Student: A tyrosine on a target helix sits where the heavy-chain and light-chain loops of this antibody Fv meet. The target is an endonuclease domain-containing protein from Phascolarctobacterium: MGFIEQNRDLLPYAKYLRKNMTKQEKHLWYDFLSKHRLKWYRQRIIGSYIVDFYCSKLKLVIEIDGGQHLQKNNLYCDNVRTLALQQEGIYVLRFMNSDIDYHFDYVCNEIEKNINERLEKCMDSISKKSPL

The starting Fv is: VH: QVQLVQSGAEVKKPGSSVKVSCKASGGSFSKHAIHWVRQAPGQGLEWMGGIIAIYGTTDYNQRFKGRVTITADESTSTAYMELSSLRSEDTAVYYCARAKYPYIFHGPLDYWGQGTLVTVSS VL: DIVMTQTPLSLSVTPGQPASISCRSSQSPLDSDQPAFHHWYLQKPGQSPQLLIYFIENRFSGVPDRFSGSGSGTDFTLKISRVEAEDVGVYYCMQIIDLIITFGQGTKLEIK

In silico complex, binder last:
Amino acid sequence: MGFIEQNRDLLPYAKYLRKNMTKQEKHLWYDFLSKHRLKWYRQRIIGSYIVDFYCSKLKLVIEIDGGQHLQKNNLYCDNVRTLALQQEGIYVLRFMNSDIDYHFDYVCNEIEKNINERLEKCMDSISKKSPL
Amino acid sequence: QVQLVQSGAEVKKPGSSVKVSCKASGGSFSKHAIHWVRQAPGQGLEWMGGIIAIYGTTDYNQRFKGRVTITADESTSTAYMELSSLRSEDTAVYYCARAKYPYIFHGPLDYWGQGTLVTVSS
Amino acid sequence: DIVMTQTPLSLSVTPGQPASISCRSSQSPLDSDQPAFHHWYLQKPGQSPQLLIYFIENRFSGVPDRFSGSGSGTDFTLKISRVEAEDVGVYYCMQIIDLIITFGQGTKLEIK
Repeated sequence: MGFIEQNRDLLPYAKYLRKNMTKQEKHLWYDFLSKHRLKWYRQRIIGSYIVDFYCSKLKLVIEIDGGQHLQKNNLYCDNVRTLALQQEGIYVLRFMNSDIDYHFDYVCNEIEKNINERLEKCMDSISKKSPL
Repeated sequence: QVQLVQSGAEVKKPGSSVKVSCKASGGSFSKHAIHWVRQAPGQGLEWMGGIIAIYGTTDYNQRFKGRVTITADESTSTAYMELSSLRSEDTAVYYCARAKYPYIFHGPLDYWGQGTLVTVSS
Repeated sequence: DIVMTQTPLSLSVTPGQPASISCRSSQSPLDSDQPAFHHWYLQKPGQSPQLLIYFIENRFSGVPDRFSGSGSGTDFTLKISRVEAEDVGVYYCMQIIDLIITFGQGTKLEIK
């Protein structure tokens, strides 16, 4: 596992975002992720980026379009950010605000599906490394 | 010690254009947004727009109706603001300022240039 | 249009006395799909603006602890617990709402 250092200059920004979550971020956090069996972080600093939700065990990021991080102006900015996260082995799962508002069960099921897939791959890697 | 150094004062006629430069030193240029803010004599601050050079992303205050163009040259660490179709009410000090956080277009403006006086008169 | 209204527009303070500047937004951040952000700047005579307070309450590097910020919703306040001569200038609040940057009109602080 590579070390991913947090840019400490972002701490006041991340703290502010946690205190001022959107309706959709609150819904996903309080109604699903905060109760989840895996540890989730909200507004987590990864390098120079802030991500909406992060599970460090699985290197899984969940983002809600229209969330608080890196706002506005360029799909190119989102692509570069996603590529930078992928280079660190992080998988990014994205939902729309409308998915949270109108299809919440689908969102939760899709998150669990991705969790199980990544857990299975992690267990397979551990099994293959174990000597007899 | 981030520094933003702007080009010198200019006197312009109505209907012409002005291009103000803002050269950054002492820190990363391309990863931080550079914003432009103007101040008419005896008046407050007005946001004009900004650019983040590494992404090429720009945003503008719609009050300028496409009269403002903001560009950047990464090789010289210099941002530019061009205002066209000048009017007498465009007489102001024009500031460049840097957004505090890399990769984040909107943020607190932590370092400011010295300002450039543009005077528009017949 | 979003309007940031500062009160008072002018303030004359005896050295060592407190000062308080209010900033009110015409638009609630609760009506936006985007978070709102609020900062304070000081423009000393003949100088460029400088960042004082960001994200409502965080002092920028080098800002004395006699400066504090607070607020929520549409109402924000900058306080100076003991005004000093170097505090003279014009104070601006700034808000970002719906990704639009808006400044207040400014409050001129003078020493009496």

Tutor: That is target Tyr13, numbering sequentially along each chain rather than by an antibody scheme. The structures, and every judgement of whether binding rises, falls or holds, are computed rather than measured. Each design is built on, and compared with, the best so far, the incumbent.

Student: The first design pairs heavy-chain Y101R with light-chain F55Y. In CDR-H3, Tyr101 hydrogen-bonds to the backbone of target Asp9 and rests against Asp9, Leu10 and Tyr13. In CDR-L2, Phe55 meets target Pro12, Tyr13 and Tyr16. Tighter, looser, or the same binding?

Tutor: Far looser, by prediction, with no reliable placement of the antibody. Both mutations alter aromatic residues facing the helix, but this pair alone cannot apportion the blame.

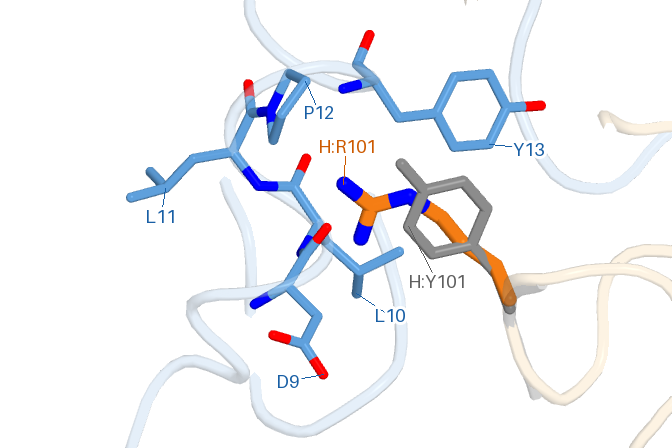
Heavy-chain Y101R is overlaid on the earlier pose near target Asp9, Leu10 and Tyr13, with the old side chain gray, the new one orange and target residues blue. Throughout, dashed lines are the polar contacts of just the one model drawn; the discussion ignores those that don't recur across predictions.

Student: Light-chain Gln34, in CDR-L1, only grazes target Gly66 and Gly67. What verdict would you give Q34I?

Tutor: Unfavourable; predicted binding drops steeply, and the docking becomes uncertain. Such faint contacts don't explain that. Perhaps a branched, hydrophobic side chain disturbs the loop's shape.

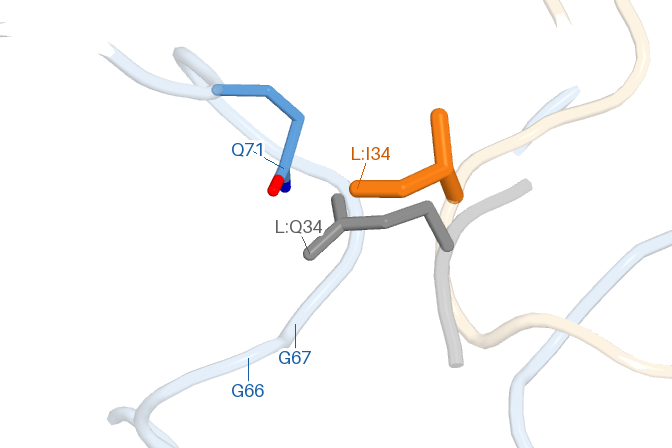
Light-chain Q34I is overlaid on the earlier pose beside target Gly66, Gly67 and Gln71.

Student: Does heavy-chain Y101Q, replacing the ring against target Asp9, Leu10 and Tyr13, damage binding?

Tutor: It does; modelled binding suffers badly, and no trustworthy complex emerges. Glutamine can form hydrogen bonds, but it probably cannot replace the broad surface that tyrosine lays against the helix.

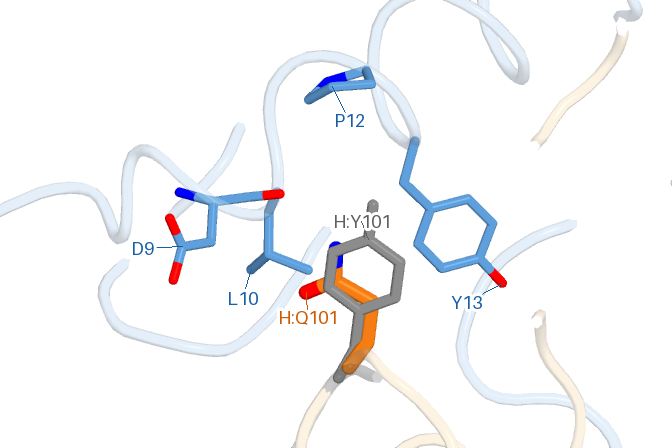
Heavy-chain Y101Q is superimposed on the earlier pose near target Asp9, Leu10 and Tyr13.

Student: Tell me plainly whether light-chain F55Y alone, at the contact with target Pro12, Tyr13 and Tyr16, helps or harms.

Tutor: It harms predicted binding, though less than the double mutation does. The new contacts are uncertain. Tyrosine adds only a hydroxyl, so this spot may lack the room or a polar partner for it.

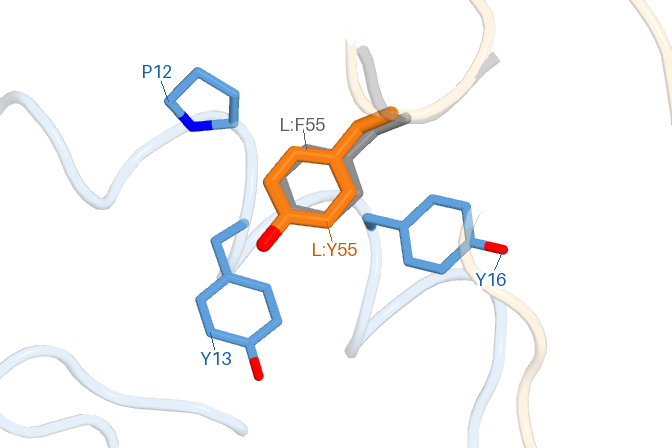
Light-chain F55Y is laid onto the earlier pose among target Pro12, Tyr13 and Tyr16.

Student: Next door, light-chain framework residue Tyr54 leans on target Pro12. Is Y54D tighter, looser, or the same?

Tutor: Looser in the prediction, without a dependable pose. Aromatic rings stack well on proline, and a short, charged aspartate likely leaves that surface uncovered.

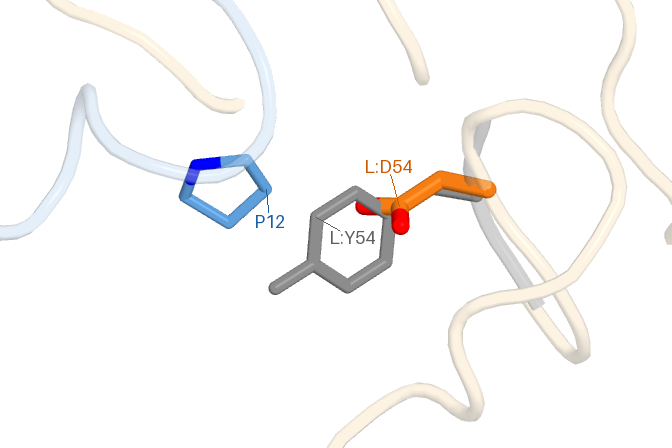
Light-chain Y54D is shown with target Pro12.

Student: Heavy-chain Ile104, in CDR-H3, lies against target Tyr13. What is your verdict on I104H?

Tutor: Favourable; computed binding goes up, and this design replaces the start as the incumbent. His104 touches the same Tyr13, so the contacts alone don't explain the gain. Its flat, polar ring may fit against tyrosine better than a branched aliphatic group does.

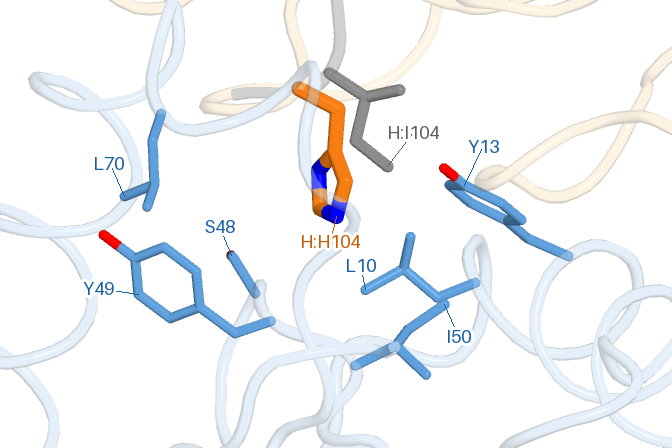
Heavy-chain I104H is shown with target Tyr13 and nearby Leu10, Tyr49 and Ile50.

Student: Now take light-chain P29Q and Q34G together, both in CDR-L1. Pro29 has no consistent target contact, and Gln34 here just brushes target Thr22, Gly66 and His69. Does the pair damage binding?

Tutor: It doesn't; predicted binding improves, and both mutations carry forward. Gln29 hydrogen-bonds to the backbones of target Asn20 and Met21, Gly34 skims target Thr22, and light-chain Asp33 gains contact with target Gly67. An amide suits exposed loop backbone, and glycine may let CDR-L1 settle, but neither mutation can be credited separately.

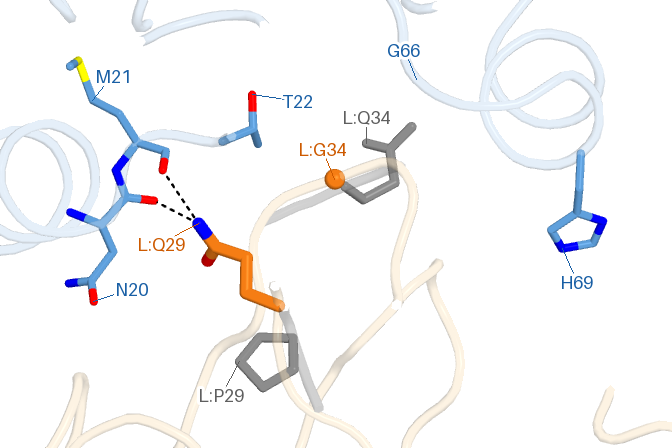
Light-chain P29Q and Q34G are shown with target Asn20, Met21, Thr22, Gly66 and His69.

Student: Heavy-chain Tyr55, in CDR-H2, rests on target Cys77 and Val80. Does Y55F help or harm?

Tutor: It harms expected binding greatly, leaving the antibody's position unresolved. The ring remains and only the hydroxyl goes, which suggests a polar role that those packing contacts don't reveal.

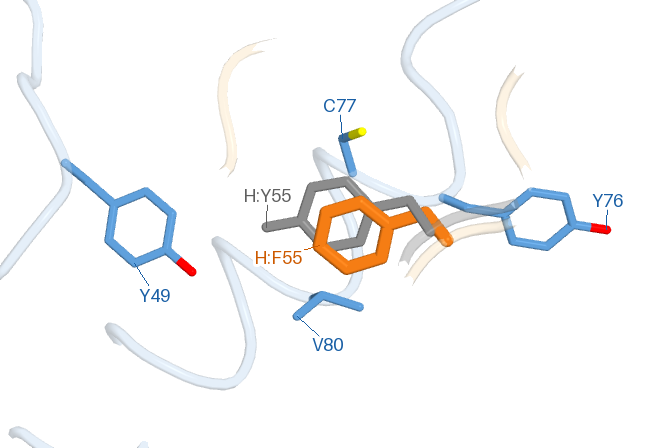
Heavy-chain Y55F is overlaid on the earlier pose near target Tyr49, Tyr76, Cys77 and Val80.

Student: Light-chain F55I puts isoleucine where phenylalanine meets target Pro12, Tyr13 and Tyr16. Tighter, looser, or the same?

Tutor: Much looser, as computed, with no convincing arrangement of the partners. Being hydrophobic is apparently not enough; this patch of proline and tyrosine seems to want a flat ring.

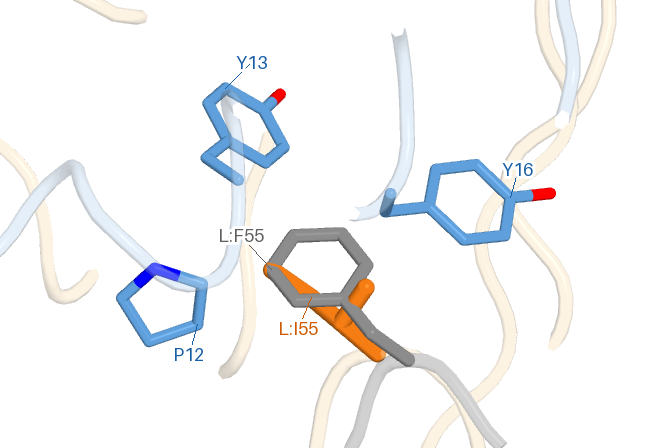
Light-chain F55I is shown with target Pro12, Tyr13 and Tyr16.

Student: Light-chain His38, in CDR-L1, makes only glancing contact with target Tyr16. What verdict does H38Y get?

Tutor: Favourable; modelled binding rises, and H38Y joins the incumbent. Tyr38 still hardly reaches Tyr16, and light-chain Asp33 loses its packing against target Gly67, so the contacts don't account for the improvement. The larger ring might support the neighbouring binder loops.

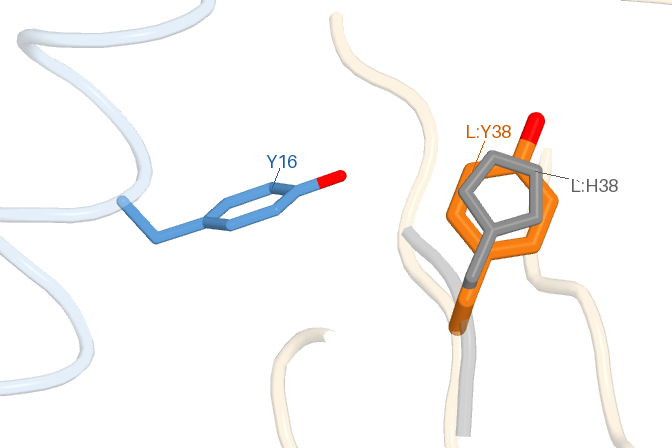
Light-chain H38Y is shown beside target Tyr16.

Student: Assess whether light-chain F55L, again replacing the ring against target Pro12, Tyr13 and Tyr16, damages binding.

Tutor: It does; predicted binding suffers severely. Leu55 keeps Tyr13 and Tyr16 but loses Pro12, and heavy-chain Tyr101 stops packing against target Asp9. New contacts, heavy-chain Tyr55 with target Tyr76 and light-chain Leu99 with target Asn73, don't compensate. With tyrosine and isoleucine also faring worse, the position seems to need phenylalanine's particular shape and nonpolar edge.

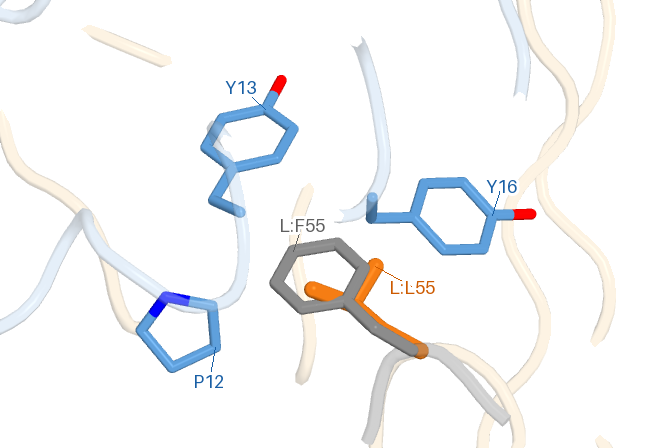
Light-chain F55L is shown with target Pro12, Tyr13 and Tyr16.

Student: Light-chain Pro35, in CDR-L1, sits against target Leu17. Plainly, does P35S help or harm?

Tutor: It harms computed binding by a wide margin. Ser35 merely grazes target Leu17 and Thr22, and light-chain Phe55 loses target Pro12, although heavy-chain Tyr55 picks up target Tyr76. Proline probably supplies both a nonpolar surface for the leucine and stiffness for the loop.

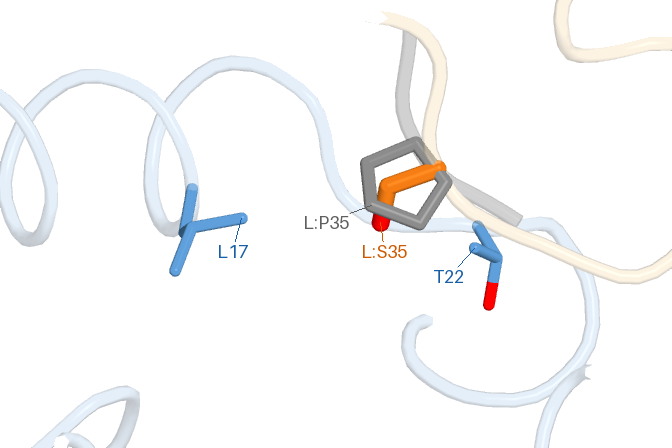
Light-chain P35S is shown with target Leu17 and Thr22.

Student: In the present incumbent, heavy-chain Tyr55 hydrogen-bonds to target Tyr49 while touching Cys77 and Val80. Is Y55F tighter, looser, or the same in this background?

Tutor: Far looser again, by prediction. Phe55 lies against target Tyr76, Cys77 and Val80, but the hydrogen bond is gone and the antibody shifts. The hydroxyl likely helps fix the binder's orientation, which would fit the earlier loss too.

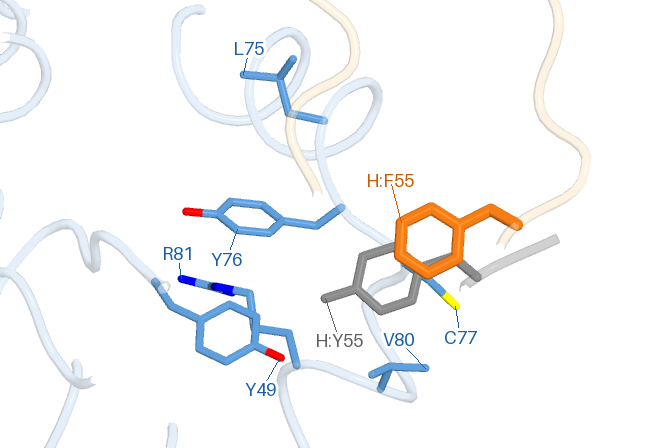
Heavy-chain Y55F is shown among target Tyr49, Tyr76, Cys77 and Val80.

Student: What verdict would you give heavy-chain T57I with light-chain I56L? Thr57, in CDR-H2, scarcely reaches target Cys77, while Ile56, in CDR-L2, presses on target Tyr16.

Tutor: Unfavourable; expected binding falls sharply, and the complex is too uncertain to read contacts from. Added bulk near Cys77 or a changed fit against Tyr16 could be responsible; the pair doesn't tell us which.

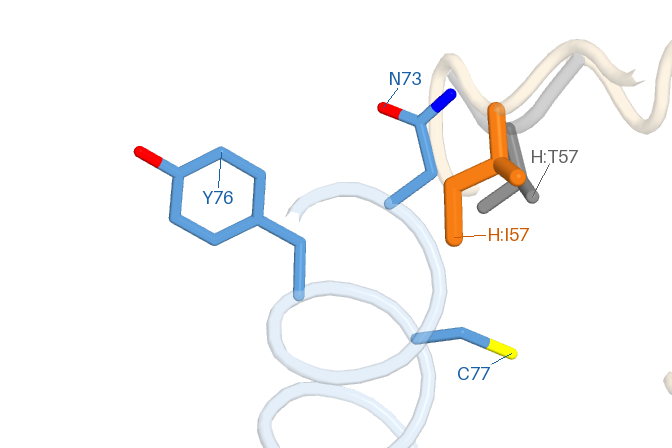
Heavy-chain T57I is superimposed on the earlier pose near target Asn73, Tyr76 and Cys77.

Student: Light-chain Phe37, in CDR-L1, nestles among target Tyr13, Tyr16 and Leu17. Does F37Y damage binding?

Tutor: It does; modelled binding suffers heavily, with no credible docking. As at light-chain position 55, an added hydroxyl may crowd a snug contact or be buried without a partner.

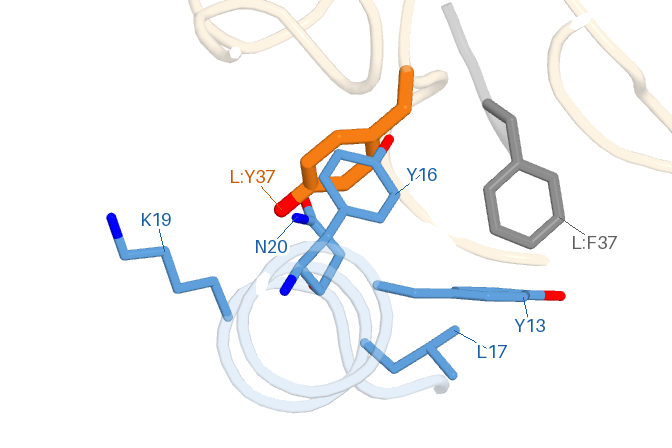
Light-chain F37Y is laid onto the earlier pose near target Tyr13, Tyr16 and Leu17.

Student: Which design comes out best overall?

Tutor: The incumbent carrying heavy-chain I104H and light-chain P29Q, Q34G and H38Y. Its predicted binding is far better than the start's, with moderate confidence in the modelled interface. Its sequence is: VH: QVQLVQSGAEVKKPGSSVKVSCKASGGSFSKHAIHWVRQAPGQGLEWMGGIIAIYGTTDYNQRFKGRVTITADESTSTAYMELSSLRSEDTAVYYCARAKYPYHFHGPLDYWGQGTLVTVSS VL: DIVMTQTPLSLSVTPGQPASISCRSSQSQLDSDGPAFYHWYLQKPGQSPQLLIYFIENRFSGVPDRFSGSGSGTDFTLKISRVEAEDVGVYYCMQIIDLIITFGQGTKLEIK

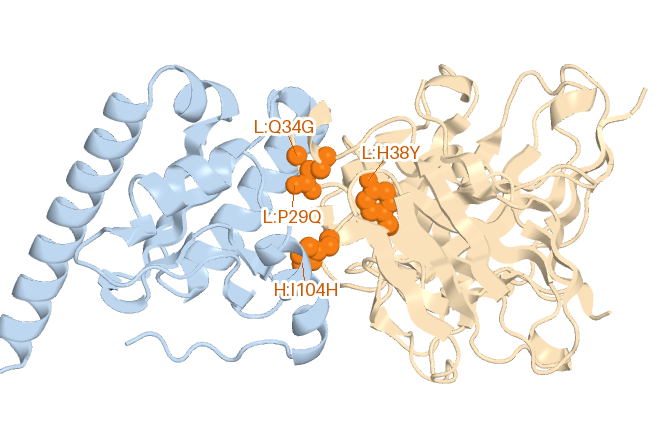
The whole final complex shows the target in pale blue and the binder in pale orange, with side chains that differ from the start as orange spheres.

Student: So what does this target want from a binder?

Tutor: The predictions favour rings around the target helix bearing Pro12, Tyr13, Tyr16 and Leu17. That means phenylalanine at light-chain 37 and 55, tyrosine at light-chain 54 and heavy-chain 101, histidine at heavy-chain 104, and proline at light-chain 35. Alongside them, light-chain Ile56 meets target Tyr16, and light-chain Glu57 forms a salt bridge with target Lys19, though neither is varied alone.

Around that core, they favour hydrogen bonds: heavy-chain Tyr55 to target Tyr49, and light-chain Gln29, which arrives together with Gly34, to the backbone of target Asn20 and Met21. The final model also bonds light-chain Asp33 to target Gly67 and Asn97, and the light-chain Ala36 backbone to target Tyr16. Light-chain Tyr38 is preferred to histidine despite little direct contact.

They argue against trading the core's aromatic rings for aliphatic, charged or flexible polar side chains, and against isoleucine at light-chain 34 or serine at 35. Nor are phenylalanine and tyrosine interchangeable here: the predictions favour keeping the hydroxyl at heavy-chain 55 and leaving it off light-chain 37 and 55.